# Tuning a minibinder against a Nonomuraea DUF1876 protein

The target is a DUF1876 domain-containing protein from Nonomuraea.

Target sequence: MEYKQWNIQIWISEDDEDAVTTATAVLFTADGKRHESVAHARRNPTDRPVPGIGDELAAGRALSNLASKLIEDGADDVAQLAGTA

Starting binder sequence: SLSRKDIAKEIAQQAVSIMASAIERLLKSGAGSPETINRLINSGGRTLRDDFDDEEALDRYMARVEKLKEEAQ

Predicted structure:
Amino acid sequence: MEYKQWNIQIWISEDDEDAVTTATAVLFTADGKRHESVAHARRNPTDRPVPGIGDELAAGRALSNLASKLIEDGADDVAQLAGTA
Amino acid sequence: SLSRKDIAKEIAQQAVSIMASAIERLLKSGAGSPETINRLINSGGRTLRDDFDDEEALDRYMARVEKLKEEAQ
């Protein structure tokens, strides 16, 4: 049986005045590169607050952004090699 | 071995799973407007389909959120 472990740190910051949650996701890949993404979730003031919703939405968006960034960085690496950098 | 694309797809699946949990809590609590719920559902679908072309994960996600909508009725 083989497995690999990844560690993603997610930092949550809640701003009650603005009803905004900010999430920062950080991953170090096996090549030692650091990947970071930031996302936000704002509660519409007309919506009834539900505990933890902002955290989950911001964290989910940050992870989605992180995933997209990993694909984008890989494409940039290939383009740089093809461009004789 | 695990490629960067495989890692990114796994992270995207977890991201959408967390969003689905938020959708479930909004539906069960009655706090989210139908417009808000649909916008969140569509956002998760676009991530899996448009950004990662992950049809299998998209099918599982859509089945989960449709079931949640039915249970909330």
């Amino acid at each position: 049986m083989e497995y690999k472990q990844w560690n993603i740190q997610i930092w949550i910051s809640e701003d009650d005045e603005d009803a905004v949650t900010t999430a920062t996701a950080v991953l170090f890949t096996a090549d030692g590169k650091r990947h970071e993404s930031v996302a936000h979730a704002r509660r519409n003031p007309t919506d009834r607050p539900v505990p933890g919703i902002g955290d989950e939405l911001a964290a989910g968006r940050a992870l989605s952004n992180l995933a997209s960034k990993l694909i984008e960085d890989g494409a940039d690496d290939v383009a740089q090699l093809a461009g004789t950098a | 071995s695990l490629s960067r694309k495989d890692i990114a797809k796994e992270i995207a699946q977890q991201a959408v799973s967390i969003m689905a949990s938020a959708i479930e809590r909004l539906l069960k609590s009655g706090a989210g407007s139908p417009e808000t719920i649909n916008r969140l559902i569509n956002s998760g679908g676009r991530t899996l389909r448009d950004d990662f072309d992950d049809e299998e994960a998209l099918d599982r996600y859509m089945a989960r959120v449709e079931k949640l909508k039915e249970e909330a009725q």

All structures and outcomes here are computed rather than measured, so treat them as plausible but untested predictions.

## The binder's loop and second helix

What happens with threonine in place of Ser33, a binder loop residue that grazes the target's Asp47?

Prediction: Binding is expected to stay about the same. Thr33 sits just as lightly against Asp47, so its extra methyl group probably has little to do. The starting design remains the current lead.

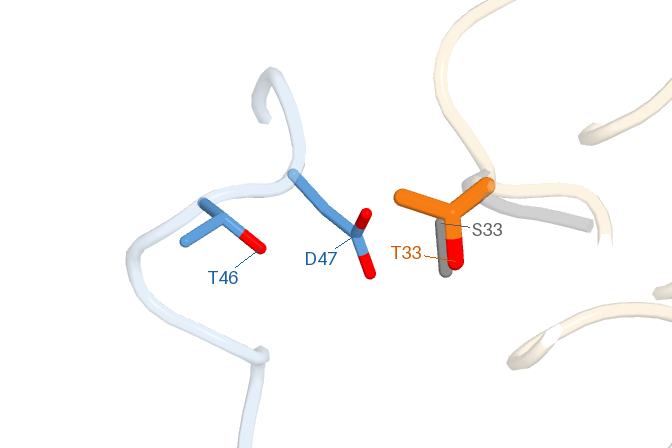
Threonine in place of Ser33 near target Thr46 and Asp47, with the old side chain gray, the new one orange and target residues blue. Only one of the repeated predictions is pictured each time, with dashes for its possible hydrogen bonds; only those that persist from model to model count as bonds in the text.

What about glutamate in place of Ser43, which lies on the binder's second helix and has no lasting contact with the target?

Prediction: This mutation is expected to help. Glu43 rests against the target's Arg61 and forms a salt bridge with it, while binder Lys5 loses contact with target Ile71. Glutamate's length and negative charge likely engage a partner that serine cannot reach. This design becomes the current lead.

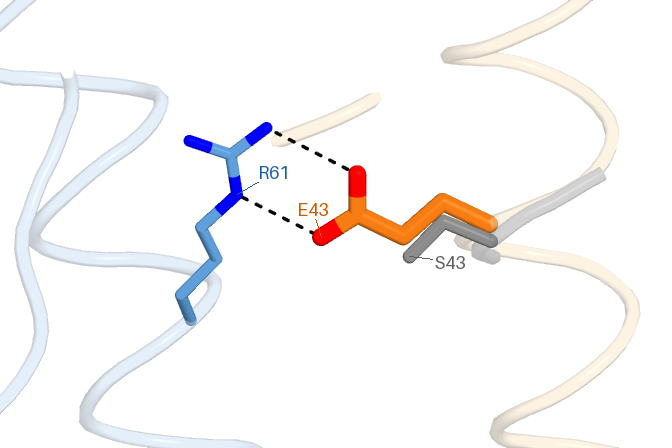
Glutamate in place of Ser43, with target Arg61.

How does the binder fare with alanine in place of both Glu43 and Gly44, plus aspartate in place of Phe52? Glu43 pairs with target Arg61, Gly44 has no regular partner, and Phe52 lies against target Ala67 and Ile71.

Prediction: The variant is expected to be a much weaker binder. None of the new residues holds a contact with the target. Losing both a salt bridge and a hydrophobic contact is the likely cause, though their shares cannot be separated. The current lead stays.

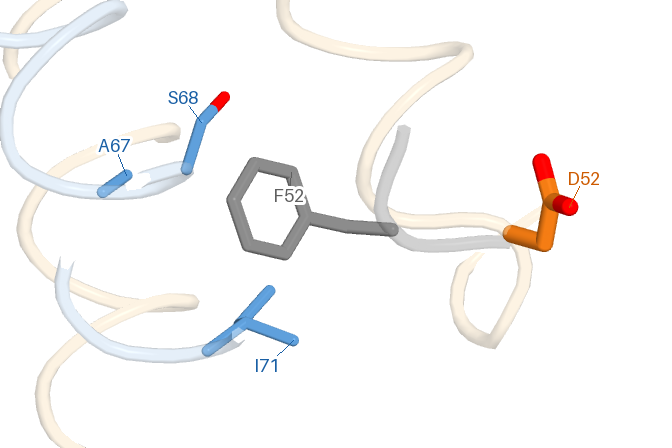
Aspartate in place of Phe52, with target Ala67, Ser68 and Ile71.

## The first helix and its neighbours

What is the effect of glutamate in place of Met19, which touches the target's Leu57 and Gly60?

Prediction: Modelled affinity hardly moves. Glu19 keeps the Gly60 contact and hydrogen-bonds to the backbone of target Arg61, perhaps offsetting the lost packing against Leu57. The mutation is not kept.

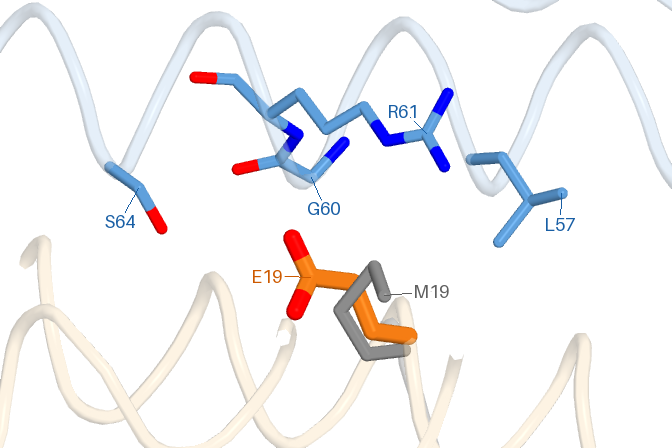
Glutamate in place of Met19, with target Leu57, Gly60, Arg61 and Ser64.

What about aspartate in place of Leu26, which leans on the target's Ile53?

Prediction: This step is predicted to impair binding severely, and it is discarded. The binder can no longer be placed reliably on the target. A plausible reason is the cost of drawing a charged group out of water and setting it beside a hydrophobic side chain.

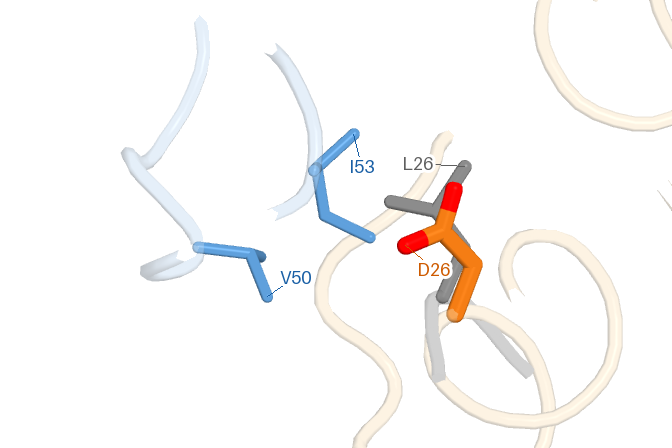
Aspartate in place of Leu26, laid onto the earlier design's pose beside target Val50 and Ile53.

What follows from methionine in place of Ala12, glutamate in place of Ile18 and serine in place of Ala31? On the target, Ala12 skims Ala67, Ile18 covers Glu56 and Gly60, and Ala31 meets Arg48.

Prediction: Computed affinity decreases. Met12 gains packing against target Ser64 and Ala67, but Glu18 brings a negative charge close to Glu56, and Ser31 only brushes the target's loop. Charge repulsion is a reasonable suspect, although this step does not isolate it. All three mutations are dropped.

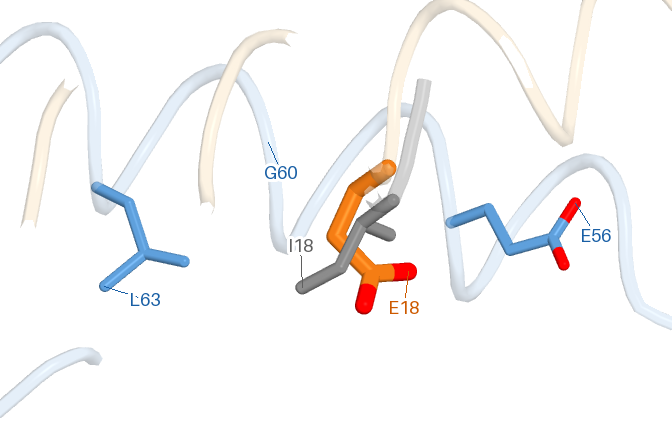
Glutamate in place of Ile18, with target Glu56, Gly60 and Leu63.

How about leucine in place of Met19, aspartate in place of Glu43 and leucine in place of Phe52? The existing target partners are Leu57 and Gly60 for Met19, Arg61 for Glu43, and Ala67 and Ile71 for Phe52.

Prediction: The combination is expected to hurt. Leu19 preserves methionine's contacts, Asp43 keeps the salt bridge without the packing, and Leu52 loses its hold on the target. The smaller side chains at 43 and 52 may lack the necessary reach. The current lead is unchanged.

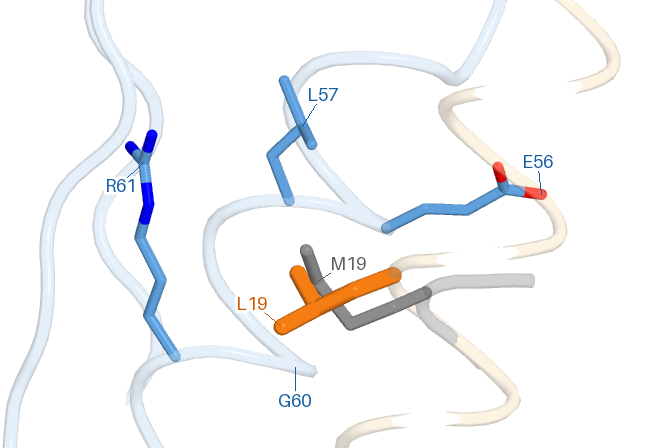
Leucine in place of Met19, with target Glu56, Leu57, Gly60 and Arg61.

What does glycine do in place of Leu26, the binder residue resting on target Ile53?

Prediction: Little change in binding is expected. Gly26 scarcely reaches Ile53. Binder Arg25 loses its hydrogen bond to target Pro51, while binder Ser21 gains one to target Glu56. Since leucine appears dispensable, the earlier aspartate result probably reflects the added charge more than the missing packing. Leu26 stays.

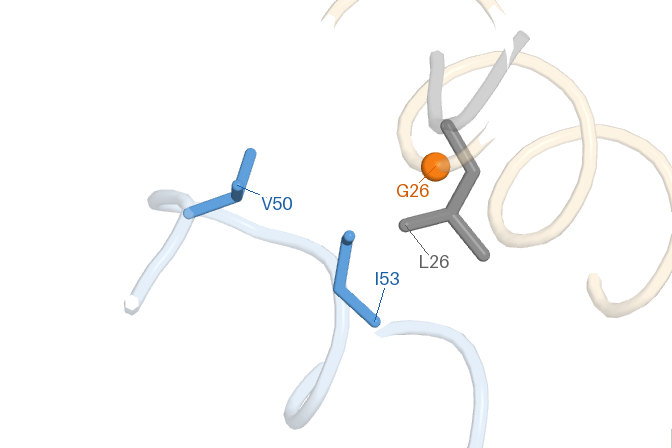
Glycine in place of Leu26, with target Val50 and Ile53.

What happens with lysine in place of Ser21, tyrosine in place of Ser29 and valine in place of Ala31? Ser21 lightly touches target Glu56, Ser29 grazes target Arg48 and Val50, and Ala31 sits against Arg48.

Prediction: The variant is expected to bind about as well as the current lead. Lys21 remains marginal, Tyr29 makes a backbone hydrogen bond to Arg48 and covers Val50, and Val31 spreads across target Asp47, Arg48 and Val50. The contacts do not explain the lack of gain. None of these mutations is retained.

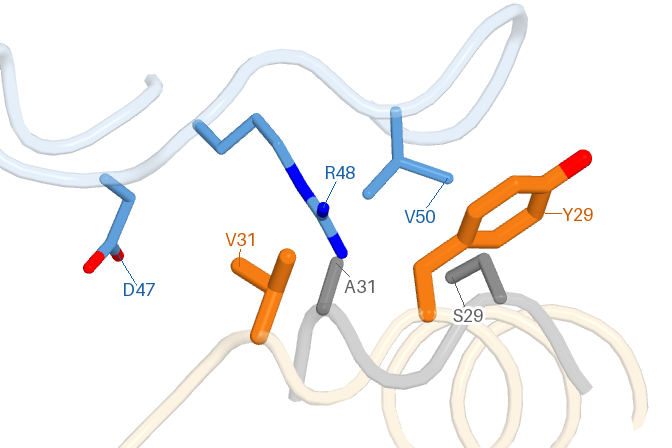
Valine in place of Ala31 and tyrosine in place of Ser29, with target Asp47, Arg48 and Val50.

What about leucine in place of Ala12, which only just reaches the target's Ala67?

Prediction: Computed affinity is essentially unchanged. Leu12 merely brushes target Ser64 and Ala67, suggesting an edge position with room for bulk but little reward for it. Alanine stays.

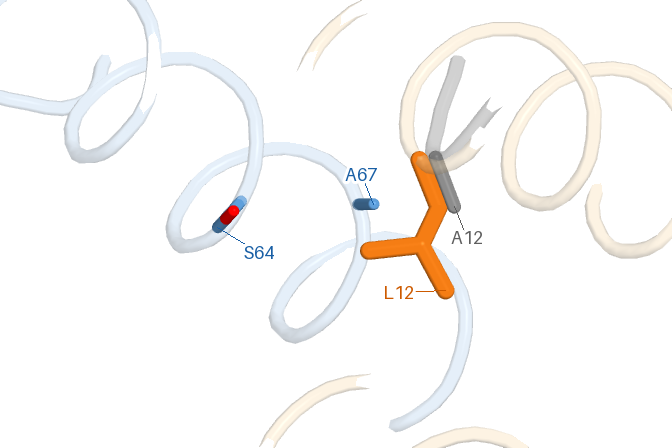
Leucine in place of Ala12, with target Ser64 and Ala67.

How does tryptophan fare in place of Ala22, which sits against the target's Glu56 and Leu57?

Prediction: Modelled affinity decreases sharply, and no dependable bound arrangement emerges. Alanine probably fits where the two proteins approach closely, leaving too little space for an indole ring. The mutation is dropped.

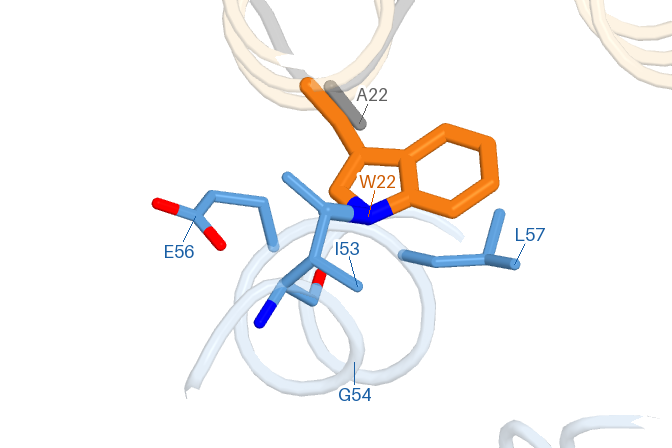
Tryptophan in place of Ala22, with target Ile53, Gly54, Glu56 and Leu57.

What comes of leucine in place of Met19, alanine in place of Gly32 and isoleucine in place of Leu40? Met19 touches target Leu57 and Gly60, Gly32 has no consistent partner, and Leu40 also meets Leu57.

Prediction: Together they are predicted to improve binding. Leu19 and Ile40 keep the same partners and Ala32 grazes target Asp47, while binder Glu43 loses its packing against target Arg61 but retains the salt bridge. A better fit around Leu57 or a stiffer binder loop could be responsible, but the contacts single out no mutation. This design becomes the current lead.

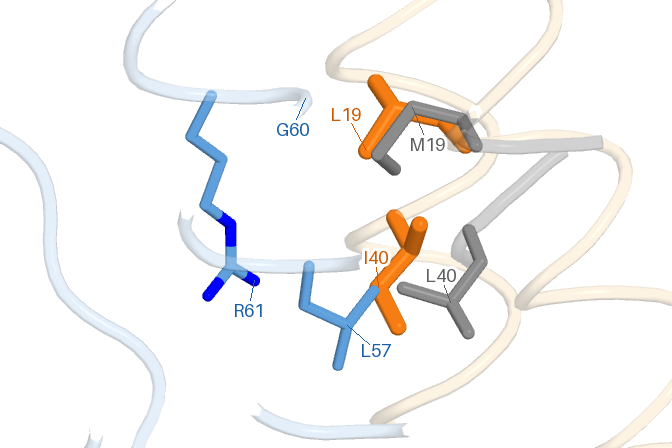
Leucine in place of Met19 and isoleucine in place of Leu40, with target Leu57, Gly60 and Arg61.

## Along the target's helix from Ser64 to Ile71

What is the effect of isoleucine in place of Thr47, which hydrogen-bonds to the target's Ser64?

Prediction: The mutation is expected neither to help nor to hurt. Ile47 trades the hydrogen bond for packing against the same serine, and several other contacts shift. These exchanges seem to balance, and Thr47 stays.

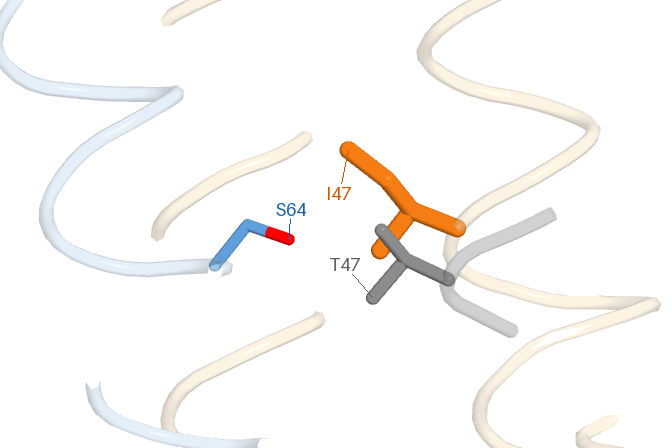
Isoleucine in place of Thr47, with target Ser64.

What about leucine in place of Ala15, serine in place of Ala22 and proline in place of Ala31? On the target, Ala15 meets Leu63 and Ser64, Ala22 now meets Ile53 and Leu57, and Ala31 meets Arg48.

Prediction: This is expected to be a far weaker binder, and its position on the target becomes uncertain. Leucine may crowd the target helix, serine may bury a hydroxyl among hydrophobic groups, or proline may distort the binder's loop. Any of these could contribute, and the set is discarded.

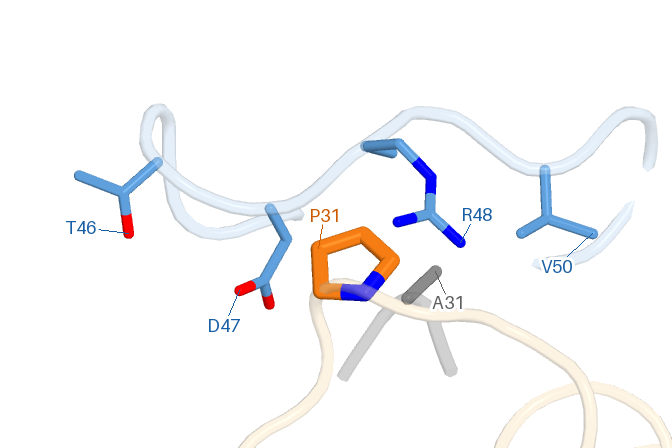
Proline in place of Ala31, laid onto the earlier design's pose beside target Thr46, Asp47, Arg48 and Val50.

What does isoleucine do in place of Asp51, which hydrogen-bonds to the target's Ser68?

Prediction: Modelled affinity holds roughly level. Ile51 settles against target Ala67 and Ser68, while binder Phe52 loses contact with Ala67 and Ile71. One hydrophobic side chain may simply be standing in for its neighbour. The current lead stays.

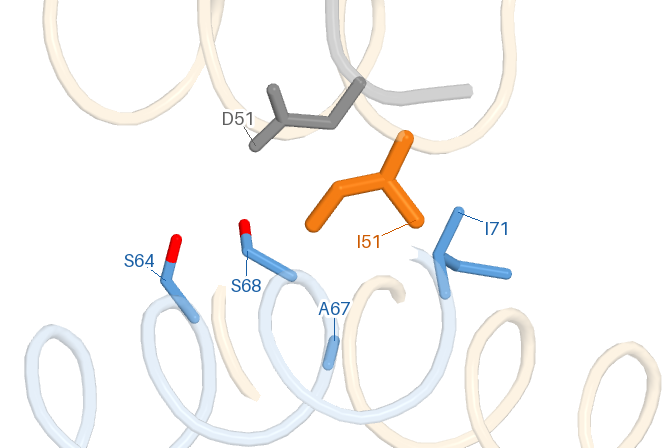
Isoleucine in place of Asp51, with target Ser64, Ala67, Ser68 and Ile71.

## The binder's N-terminal region

What happens with aspartate in place of Arg4, valine in place of Ala8 and phenylalanine in place of Arg25? Arg4 forms salt bridges with target Asp31 and Asp73 and touches Leu70, and Ala8 meets target Ala67 and Leu70. Arg25 pairs with target Glu56, lies along Ile53 and hydrogen-bonds to the Pro51 backbone.

Prediction: These mutations are expected to hurt badly, leaving no trustworthy picture of the complex. Reversing the charge near two target aspartates, removing the Glu56 salt bridge and crowding position 8 are all possible causes. None of the three is kept.

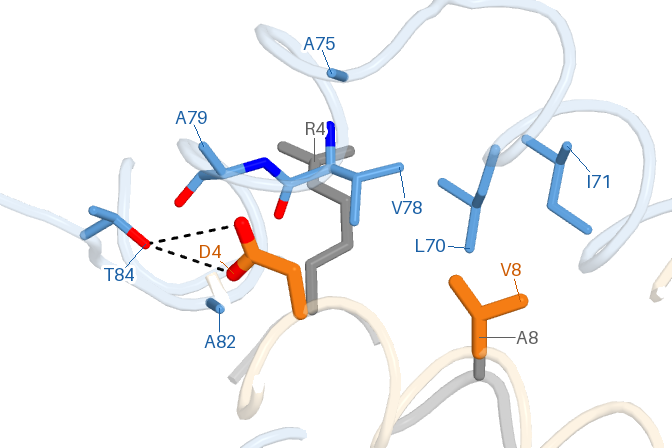
Aspartate in place of Arg4 and valine in place of Ala8, with target residues including Leu70, Ile71, Ala75 and Val78.

How about histidine in place of Arg4, glutamate in place of Arg39 and methionine in place of Asp51? Arg4 engages target Asp31, Asp73 and Leu70, Arg39 has no stable contact, and Asp51 bonds to target Ser68.

Prediction: Binding is expected to be much the same. His4 gives up the salt bridges for glancing contacts, Glu39 stays clear of the target, and Met51 lies across target Ala67, Ser68 and Ile71. Either those salt bridges matter little or the new packing compensates. The current lead is retained.

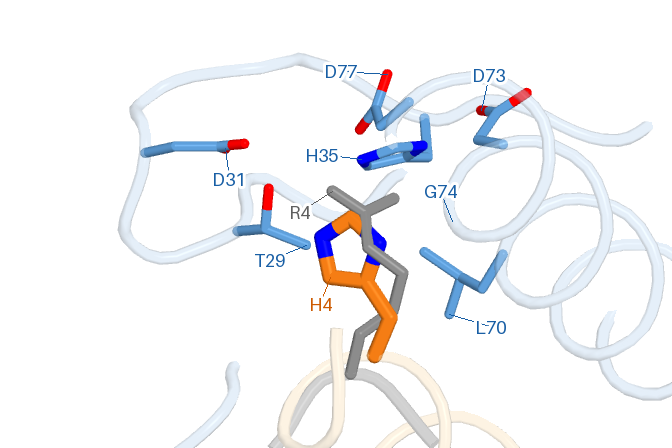
Histidine in place of Arg4, with target residues including Asp31, Leu70, Asp73 and Asp77.

What follows from methionine in place of Ile7, valine in place of Leu19 and glycine in place of Asp51? On the target, Ile7 touches Trp6, Leu19 covers Leu57 and Gly60, and Asp51 bonds to Ser68.

Prediction: Computed affinity shows no clear shift. Met7 reaches target Leu70 as well as Trp6, Val19 makes only faint contact, and Gly51 has no partner. Small gains and losses may cancel, and the mutations are not carried forward.

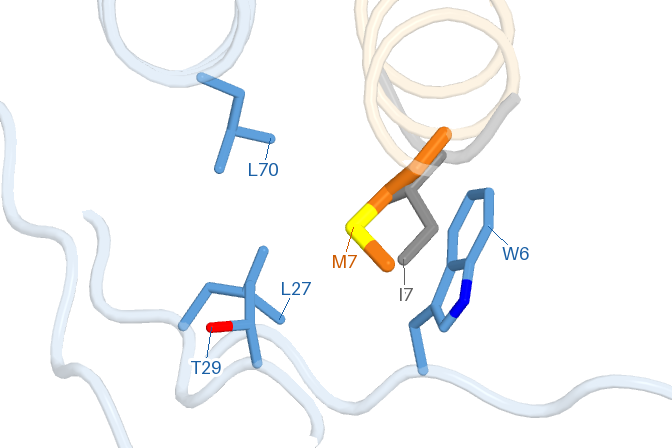
Methionine in place of Ile7, with target Trp6, Leu27, Thr29 and Leu70.

## The whole interface

The best design has leucine in place of Met19, alanine in place of Gly32, isoleucine in place of Leu40 and glutamate in place of Ser43. It is expected to be a much stronger binder than the starting design, and its interface is modelled with confidence.

Final binder sequence: SLSRKDIAKEIAQQAVSILASAIERLLKSGAASPETINRIINEGGRTLRDDFDDEEALDRYMARVEKLKEEAQ

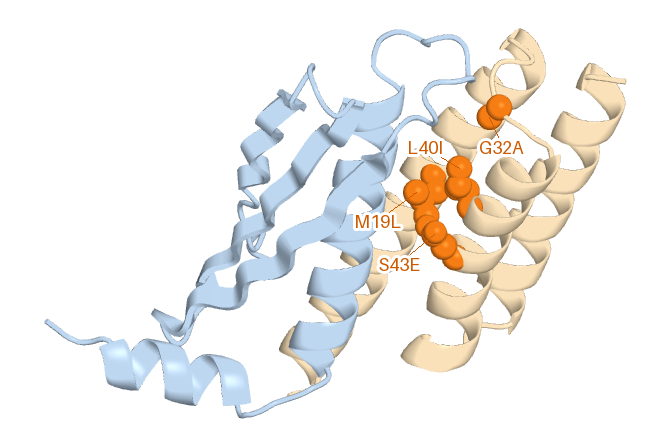
The whole final complex, with the target pale blue, the binder pale orange and the side chains that differ from the start as orange spheres.

The predictions favor a binder that lays a hydrophobic stripe along the target's helix from Ile53 to Ile71. Binder Ile11, Ile18, Leu19, Ile40 and Phe52 supply the larger side chains, with Ile7 covering target Trp6 nearby. Small residues appear to suit binder position 22 and, less certainly, 8 and 15.

Around that stripe, the predictions favor complementary charges. The clearest case is glutamate at binder position 43, facing target Arg61. Binder Arg25 and Arg4 also meet acidic partners, although Arg4 looks replaceable in at least one combination. Binder positions 12, 19, 33, 47 and 51 accept some variety.

The predictions argue most directly against a bulky ring at binder position 22 and aspartate at 26. Evidence from combined mutations also suggests avoiding negative charge at 4 and 18, and keeping both the reach of Glu43 and a sizeable hydrophobic side chain against the target's Ala67.